# Binder notes: a helix-and-loop surface on a Wolbachia leucine-rich repeat protein

The binder covers a stretch of target surface built from helices and the loops beside them. Oily and aromatic side chains form much of this surface, with a few charged and polar residues among them. The target is a leucine-rich repeat domain-containing protein from Wolbachia, and the sequence shown may be one domain of it. The binder is a minibinder of 76 residues. Every structure here, and every gain, loss or tie, was calculated by computer; nothing was measured at the bench.

Target sequence: MRCQLKYLHSILTEGKVDFSEYVHNQALTISDINTKINVKELANFLQSKKDIKELNLINVEVDSKDIKELGKLTHLTSLTLRNNKLGFEGAGYIGQGNLPNLTLLEISNNHIGDIGFAFLIGSKRLPNLTLLNVENNNIVGVWRHHYGGDIALKNLT

Starting binder sequence: SYDDYGVKFNYDDDGVTIIIGGRDKPDEDNPALKVRVTEDKNGKYHVEVIDENYKSKKQKKEVKKLLKKLLKILKD

In silico complex, binder last:
């Protein structure tokens, strides 16, 4: 509730958000707001603040179109998009994006499916990824039993 | 919906092979659709159908629609 009220109040009073208010310990976190985040403005802010290497957007209606804006944040080392609306398209754009420094990707509960998972494990554009959490994404195909030596998979279900 | 389909991407030096099949057998000998995607020197994508084994007219329509979505993602 605090994050939701703070975010909404900024939009209503100033017509914009000061994203620096969501930064703690070089991580930007926004969760559980009752409005869609302007991801293009957020990406522009993060491009100007490259010491912020972790991005956490939890239950804030991020979709596949938004991922294209986030895929240019080459300095990110950690990306959490838990409880959003990525679909297999969002997972595909992550796999085709430019996130060379990413070591952690957490996208649980995003409806990515087996197709989204195939994009991620087939990608050559996530060279530093060491932890992939895809829990609660309807991943049920034959590869759900595959634990790659290259990437630690967490909580497949 | 697309939940009934499995997809596999096989990358090599010249491009990617996309195999679309049943959810539990995306890389089996009898795929619904298998295509080869390559990129020419101008960055233009070329798609060649390698194999087709649709079980119905409905499946053909759904698989071709899925392929269009996959190609858009690969081109972006």
């Amino acid at each position: 509730m605090r994050c939701q009220l703070k975010y909404l109040h900024s939009i209503l009073t100033e017509g914009k958000v000061d994203f620096s208010e969501y930064v703690h310990n070089q991580a930007l976190t926004i969760s559980d707001i009752n409005t869609k985040i302007n991801v293009k403005e957020l990406a522009n802010f993060l491009q100007s603040k490259k010491d912020i290497k972790e991005l956490n957007l939890i239950n804030v209606e991020v979709d596949s179109k938004d991922i294209k804006e986030l895929g240019k944040l080459t300095h990110l080392t950690s990306l959490t998009l838990r409880n959003n609306k990525l679909g297999f398209e969002g997972a595909g754009y992550i796999g085709q994006g430019n996130l060379p420094n990413l070591t952690l990707l957490e996208i649980s509960n995003n409806h990515i499916g087996d197709i989204g998972f195939a994009f991620l494990i087939g990608s050559k554009r996530l060279p530093n990824l060491t932890l992939l959490n895809v829990e609660n994404n309807n991943i049920v195909g034959v590869w759900r039993h595959h634990y790659g030596g290259d990437i630690a998979l967490k909580n497949l279900t | 919906s697309y939940d009934d389909y499995g997809v596999k991407f096989n990358y090599d030096d010249d491009g990617v092979t996309i195999i679309i099949g049943g959810r539990d057998k995306p890389d089996e000998d009898n795929p619904a659709l298998k295509v080869r995607v390559t990129e020419d020197k101008n960055g233009k994508y070329h798609v060649e159908v390698i194999d087709e084994n649709y079980k119905s007219k409905k499946q053909k329509k759904e698989v071709k629609k899925l392929l269009k979505k996959l190609l858009k993602i690969l081109k972006d």

In the starting model, the binder's last helix supplied L66, K69, L70, I73 and L74, which lay over target residues F88, Y93, Q96, I115 and F119, among others. Y2 in the N-terminal loop also covered F88. On the first strand, V7 met I115, F9 met A118 and F119, and Y11 hydrogen-bonded to Q96. In a loop further along, binder R23 formed a salt bridge with target D114, and P26 sat against W143.

## The N-terminal loop and the last helix

The first variant combined Y2H in the N-terminal loop with K72I on the last helix. It came out far behind the starting design in the prediction, so the baseline did not change. Y2 had covered target F88, while K72 had made only slight contact with Y93. The model of the variant could not be placed reliably on the target, so the contacts cannot say which replacement did the harm.

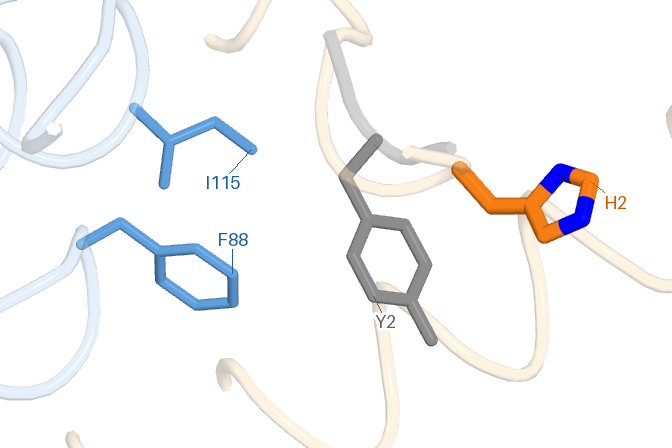
Y2H in close-up, with the old side chain in gray, the new one in orange, and target residues F88 and I115 in blue. Here and below, any dashes link polar atoms that lie close in one sampled model; the text goes by what most predictions agree on, which may be fewer bonds.

The next variant carried K8Q on the first strand and L74I on the last helix. It was predicted to improve binding and became the new baseline, with both replacements carried forward. Position 8 had no lasting contact with the target before or after. At 74, leucine had rested firmly on Q96 and F119, whereas isoleucine met them only lightly. The listed contacts therefore do not explain the gain, and the two replacements cannot be separated.

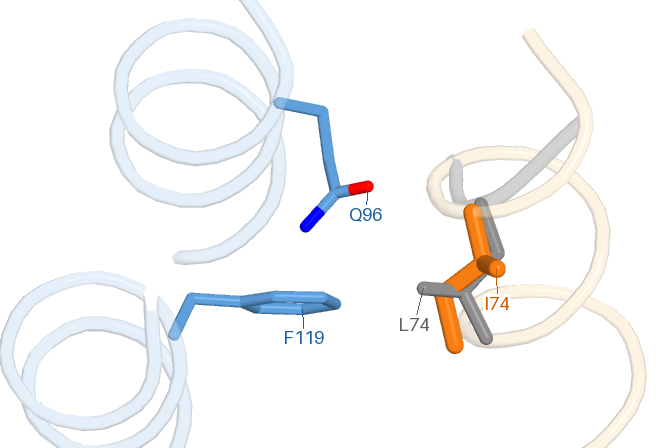
L74I in close-up, with target residues Q96 and F119.

Three replacements followed together: Y2E, K25N in the loop after the second strand, and I74Y. The variant was predicted to impair binding severely, and the baseline stayed. E2 kept only light contact with F88 and I115, where Y2 had covered F88. N25 lost K25's contact with V142, while the backbone at Y74 gained a hydrogen bond to Q96. Elsewhere, R23 lost its salt bridge with D114 and its contact with V140, and P26 came away from W143. Those combined losses probably outweighed the one new bond.

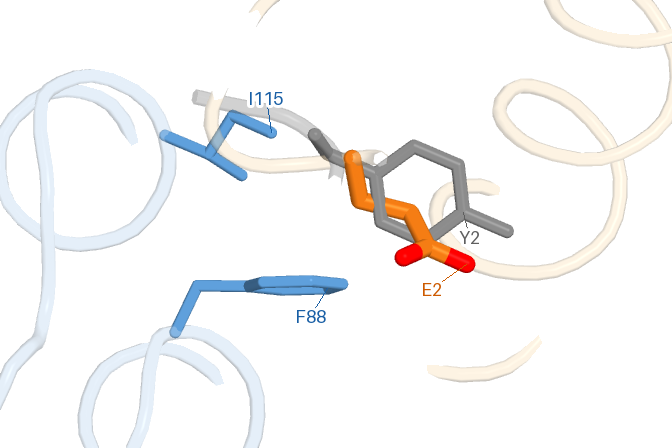
Y2E in close-up, with target residues F88 and I115.

## The R23 loop and its neighbours

R23M was tested with I73V on the last helix. The pair was predicted to impair binding, and the baseline was kept. R23 had bridged to D114, hydrogen-bonded to N138 and its backbone, and lain against V140; M23 held none of these contacts. V73 still met E89, G92, Y93 and F119 but no longer reached F88, and Y2 let go of F88 too. I74 gained a firmer hold on F119. Methionine has no charge with which to answer D114, which may account for part of the loss.

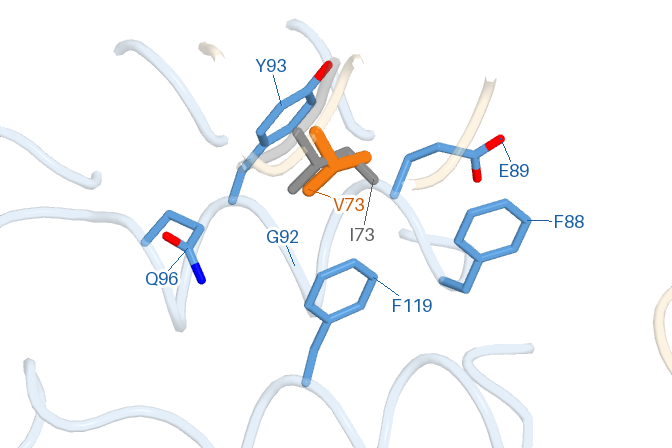
I73V in close-up, with target residues F88, E89, G92, Y93, Q96 and F119.

K72E and I74V, both on the last helix, made up the next variant. It came out behind in the prediction, leaving the baseline as it was. K72 had touched Y93 only slightly, and E72 had no lasting contact. V74 kept the same light contact with Q96 and F119 as I74. The clearest change was at a distance, where R23 lost its salt bridge with D114. That may have contributed, but the contacts do not show which replacement caused it.

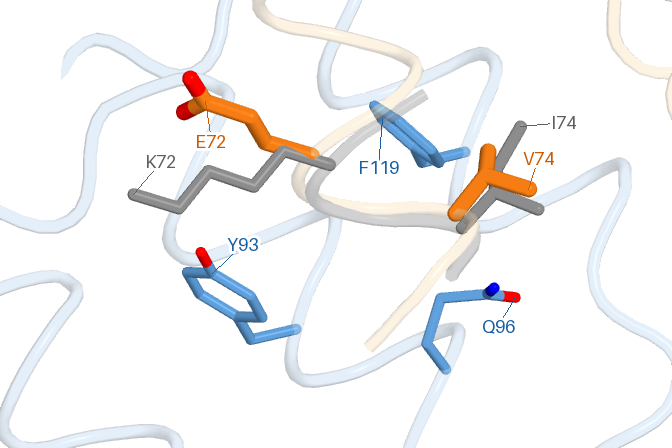
I74V and K72E in close-up, with target residues Y93, Q96 and F119.

Another variant joined Y2M, R23N and D24Y, the last two being neighbours in the loop. The trio was predicted to be deleterious, and the baseline stood. M2 exchanged firm contact with F88 for a light touch on I115. N23 kept none of R23's contacts with D114, N138 or V140. Y24 did settle against V140, where D24 had only brushed G141 and V142, but P26 lost W143. Asparagine is uncharged, so the lost salt bridge is a likely part of the cost.

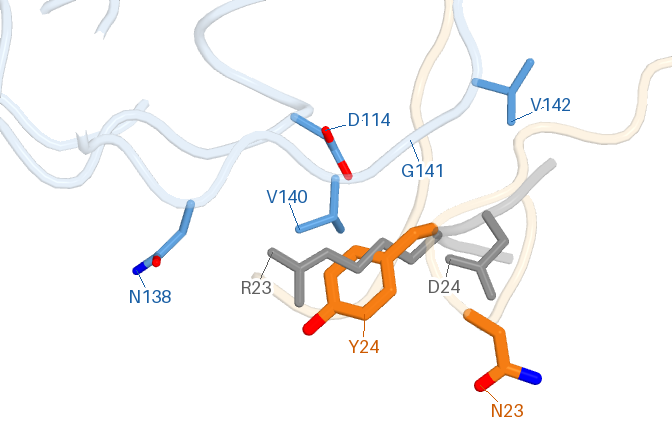
R23N and D24Y in close-up, with target residues D114, N138, V140, G141 and V142.

V7L, on the first strand, was then paired with R23M. This variant was predicted to diminish binding greatly, and the baseline remained. V7 had sat against I115, and R23 had held D114, N138 and V140. No dependable placement of the variant emerged, so its new contacts cannot be read. R23M again removed the charge that faced D114, but whether the larger leucine at 7 added to the damage remains open.

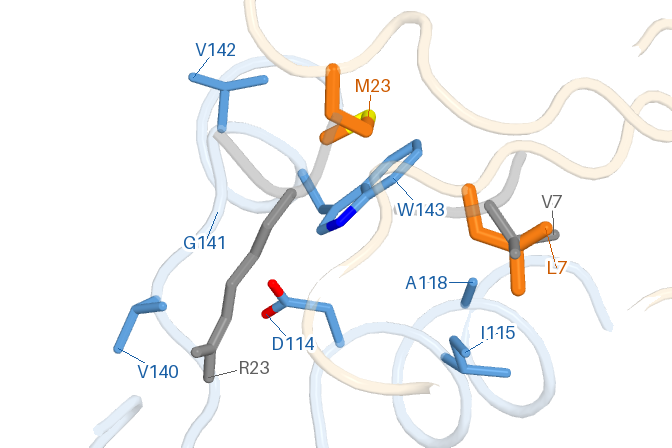
R23M and V7L in close-up, with the variant laid onto the earlier design's pose and target residues D114, I115, A118, V140, G141, V142 and W143 drawn.

P26R in the loop came with L70A on the last helix. The prediction put the variant far behind, and the baseline was unchanged. P26 had lain against W143 and L70 against F119. Once more the model gave no trustworthy pose, so neither replacement can be singled out. Alanine is much smaller than leucine and offers less oily surface to F119, which is one plausible cost.

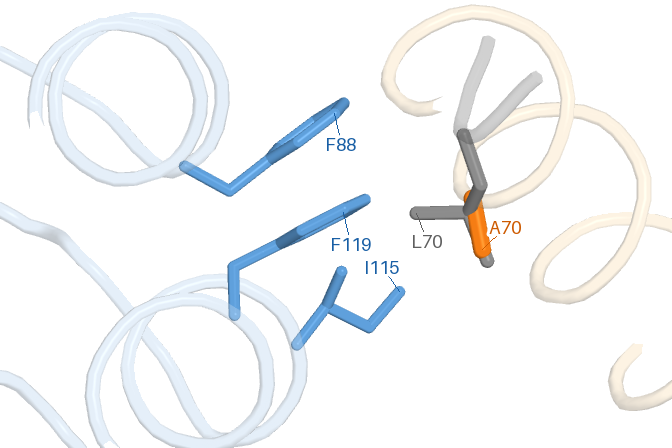
L70A in close-up, with target residues F88, I115 and F119.

## The second strand and the W143 patch

The next variant brought in I19W and G22E on the second strand, together with P26Y in the loop. It came out ahead in the prediction and became the baseline, carrying all three replacements forward. I19 and G22 had made no lasting contact with the target. W19 now covered W143, the backbone at E22 hydrogen-bonded to W143, and Y26 met H146 as well as W143. The added aromatic surface probably suited W143, although the three contributions cannot be told apart. The new bond came from the backbone, so it is no evidence that the glutamate side chain itself mattered.

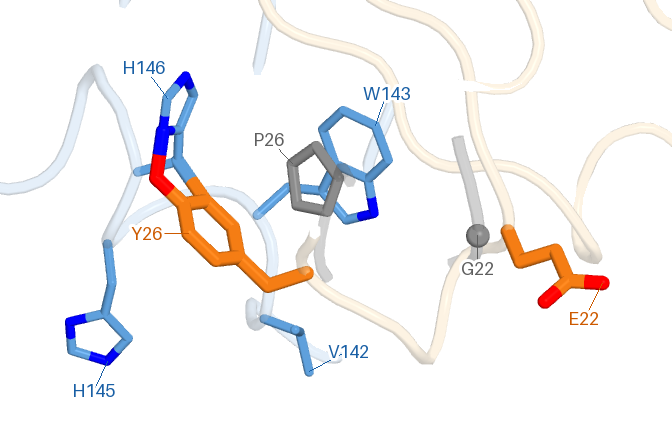
P26Y and G22E in close-up, with the old binder laid onto the new pose and target residues V142, W143, H145 and H146 drawn.

G21N on the second strand was combined with L66I on the last helix. The pair was predicted to be strongly deleterious, and the baseline held. G21 had only grazed W143, and N21 had no lasting contact. L66 had covered F88 and I115, but I66 made just light contact with I115. W19 also lost its place on W143, and the E22 backbone bond vanished. Both ends of the interface thus weakened in the model, which fits the large drop without assigning it to either replacement.

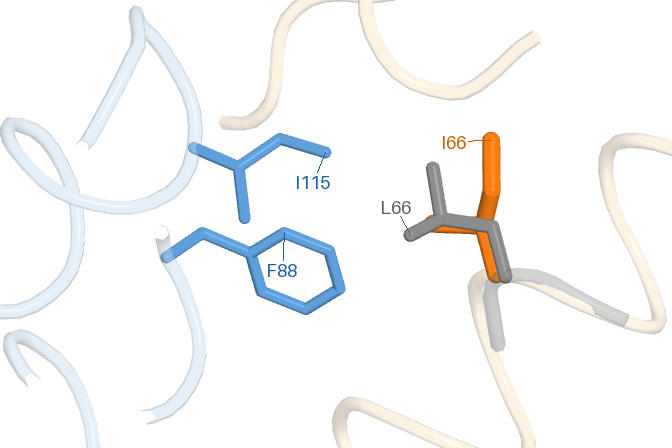
L66I in close-up, with target residues F88 and I115.

Y2L and R23W were introduced together in the two loops. Binding was predicted to be heavily impaired, and the baseline did not move. L2 still covered F88. W23 lay against V140 and G141 but gave up R23's contact with D114. The E22 backbone bond to W143 disappeared, as did a salt bridge between binder K69 and target E89. Tryptophan brings bulk but no positive charge, a probable disadvantage beside D114.

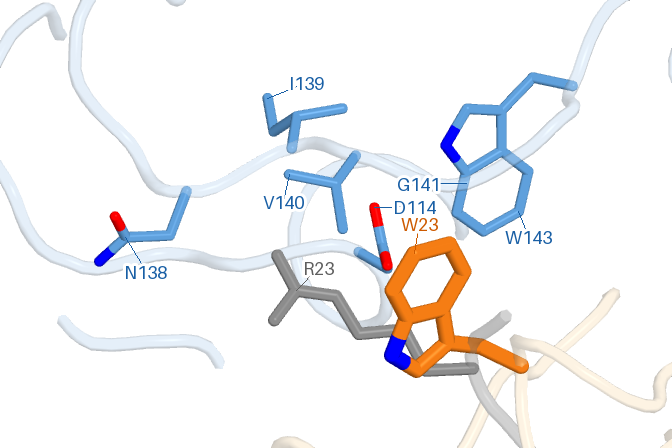
R23W in close-up, with target residues D114, N138, I139, V140, G141 and W143.

R23F was next, alongside I73L on the last helix. The variant was predicted to diminish binding by a wide margin, so the baseline stayed in place. R23 had contacted D114 and V140, while I73 had spanned F88, E89, G92, Y93 and F119. The variant's position on the target was too uncertain to interpret. Phenylalanine, like tryptophan, cannot offer D114 a positive charge, but the part played by I73L is unknown.

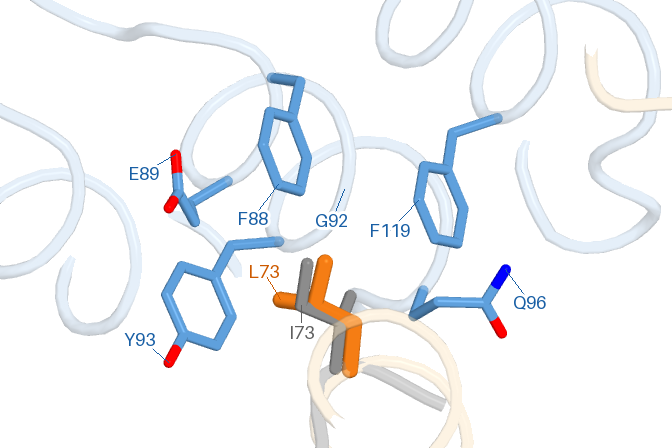
I73L in close-up, with target residues F88, E89, G92, Y93, Q96 and F119.

Y26T in the loop accompanied K69F on the last helix. Together they came out far behind in the prediction, and the baseline was retained. T26 gave up W143 and H146 for a side-chain hydrogen bond to the backbone of V142. F69 only skimmed F88 and lost K69's salt bridge with E89. W19 and the E22 backbone also lost W143, while the backbone at D12 gained a hydrogen bond to K124. Threonine has no aromatic ring to set against W143, which may be part of the reason.

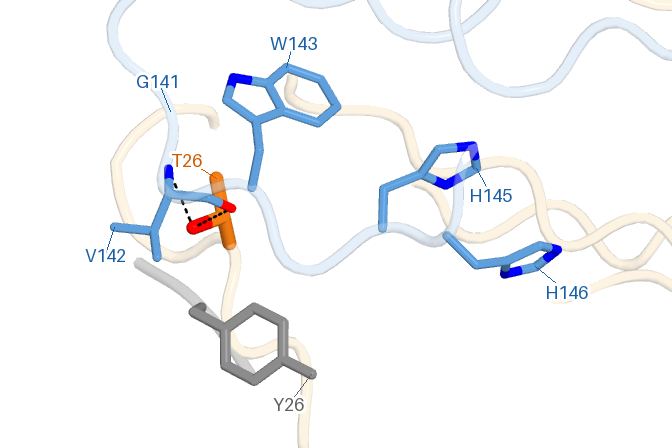
Y26T in close-up, with target residues G141, V142, W143, H145 and H146.

## Charge at R23, and the helix opposite F88

Q8K on the first strand was tried with R23K. The variant was predicted to be neutral, about level with the baseline, which was not replaced. In the current model Q8 lay against W143, and K8 did the same. K23 lost R23's contacts with D114 and V140 but formed a backbone-to-backbone hydrogen bond with V142. Lysine keeps the positive charge at 23, which may help explain why little changed.

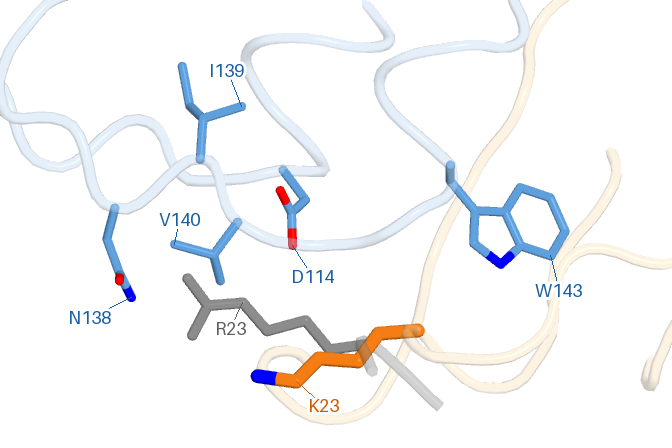
R23K in close-up, with target residues D114, N138, I139, V140 and W143.

R23K returned, this time with I73V. The pair was predicted to impair binding severely, and the baseline persisted. K23 now formed a salt bridge with D114. V73 lost F88 while keeping E89, G92, Y93 and F119. L70 picked up F88 and I74 took a firmer hold on F119, but K69 lost its salt bridge with E89. Since R23K had been neutral beside Q8K, suspicion falls on the smaller valine, though the different partners prevent a clean comparison.

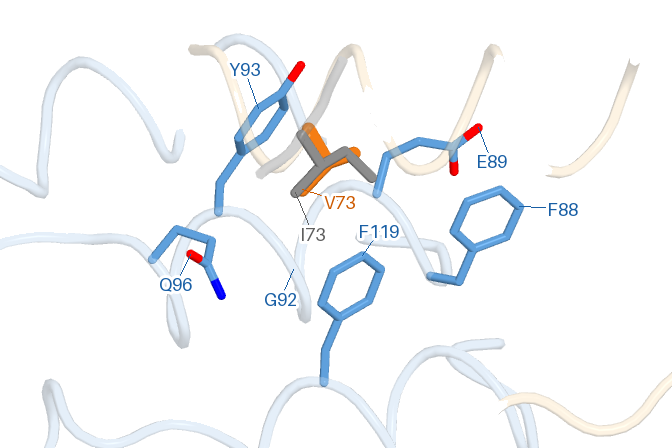
I73V in close-up, with target residues F88, E89, G92, Y93, Q96 and F119.

Y5W on the first strand was joined by L66I and I74L on the last helix. The variant came out behind in the prediction, with no change of baseline. W5 touched D114 and I115 lightly, where Y5 had brushed only I115. L74 sat more firmly on F119 than I74 had. I66, however, lost F88 and kept only slight contact with I115, just as it had beside G21N. That repeated loss is the likeliest clue, but not proof.

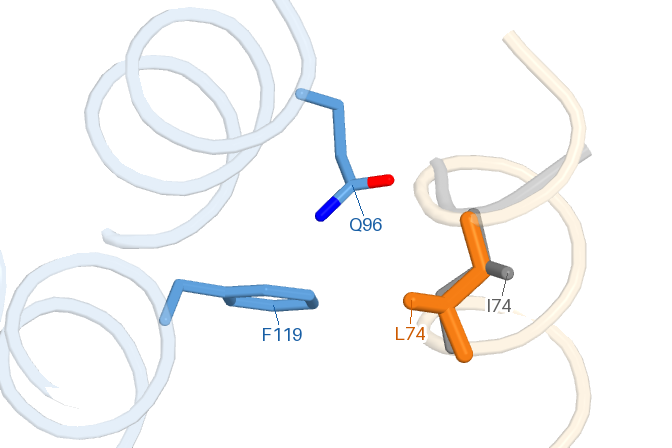
I74L in close-up, with target residues Q96 and F119.

Y2D in the N-terminal loop was paired with L70I on the last helix. The variant was predicted to boost binding and became the baseline, with both replacements carried forward. D2 still lay against F88 and I70 still covered F119. The K69 salt bridge with E89 was lost. Nothing in these contacts accounts for the gain, and the pair leaves its source unresolved.

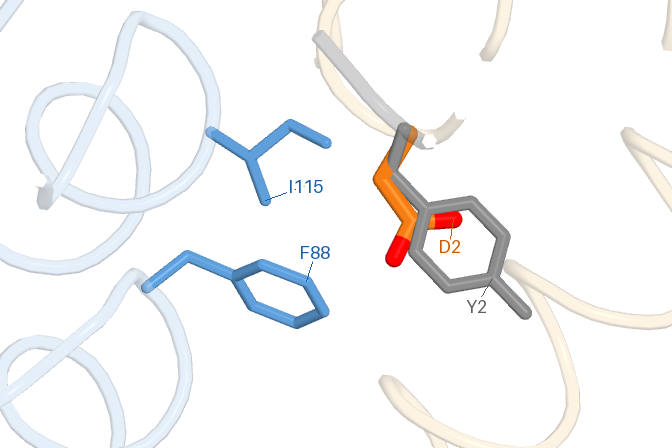
Y2D in close-up, with target residues F88 and I115.

## The first strand and the N-terminal loop

Y11I and D12Q, adjacent on the first strand, were combined with I74V on the last helix. The trio was predicted to be strongly deleterious, and the baseline was kept. Y11 had hydrogen-bonded to Q96 and covered G122 and K124; I11 retained only K124. Position 12 had no lasting contact in either form. V74 still grazed F119 but no longer Q96. Isoleucine has no polar side-chain group to replace tyrosine's bond to Q96, a plausible source of much of the loss.

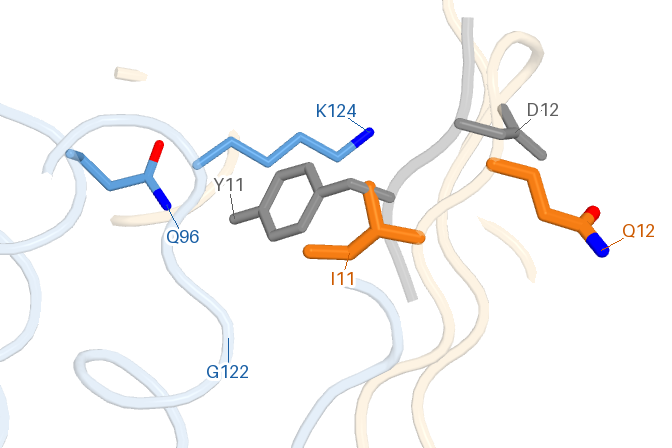
Y11I and D12Q in close-up, with target residues Q96, G122 and K124.

D2I and D3E in the N-terminal loop were introduced with I20S on the second strand. Binding was predicted to be greatly impaired, and the baseline was unchanged. I2 still covered F88, and E3 brushed N138 much as D3 had. S20 lost I20's light contact with W143. The backbone bonds from E22 to W143 and from R23 to V142 also disappeared. Those losses match the direction of the result, but the contacts do not show which replacement brought them about.

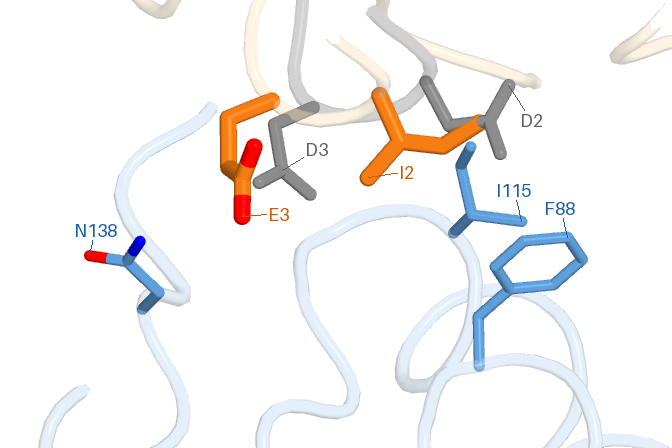
D2I and D3E in close-up, with target residues F88, I115 and N138.

## The finished interface

The best design overall was the variant that introduced Y2D and L70I, built on K8Q, L74I, I19W, G22E and P26Y. It was predicted to bind far better than the starting design.

Final binder sequence: SDDDYGVQFNYDDDGVTIWIGERDKYDEDNPALKVRVTEDKNGKYHVEVIDENYKSKKQKKEVKKLLKKILKIIKD

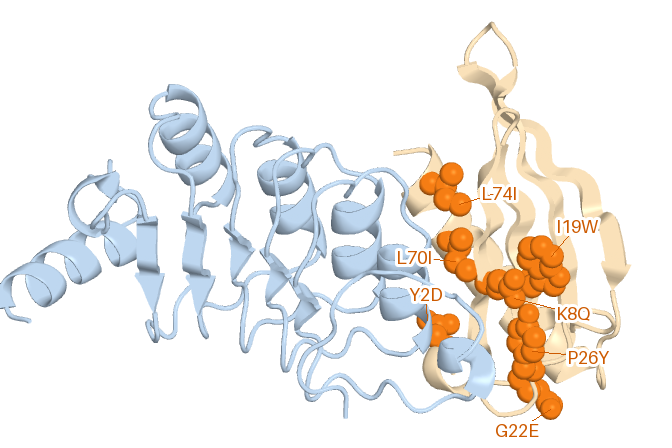
The whole final complex, with the target in pale blue, the binder in pale orange, and the side chains that differ from the start shown as orange spheres.

## What this surface wants from a binder

The predictions favor an oily last helix against F88, I115 and F119. Leucine suits position 66, where isoleucine lost F88 in both trials. Isoleucine at 73 spans F88 to F119; valine and leucine there appeared only in losing combinations. Position 70 accepted leucine or isoleucine, while alanine fell behind in a pair. Position 74 makes only light contact, and there a firmer hold on F119 did not guarantee a better result.

At 23, a positive charge beside D114 is favored. Arginine was kept and lysine was neutral in one pairing, while methionine, asparagine, tryptophan and phenylalanine all sat in losing variants. Around W143, the predictions favor aromatic side chains at 19 and 26, with the backbone at 22 adding a hydrogen bond. Tyrosine at 11 is worth keeping for Q96, and valine at 7 for I115.

Position 2 resists a simple rule. Aspartate was carried forward, yet glutamate, with the same charge, was in a losing variant, and leucine and isoleucine lost despite still covering F88. At the end of the helix, D76 forms a salt bridge with K68 and also meets Y93, so it is sensible to keep, although it was never varied. K72 lies near the like-charged K68, but neither isoleucine nor glutamate there came out ahead in its pair.

The main things to avoid are uncharged side chains at 23, trimming the helix's contact with F88, and giving up the cover over W143. Because the replacements were always tested in groups, these remain leanings of the predictions, not settled rules for single positions.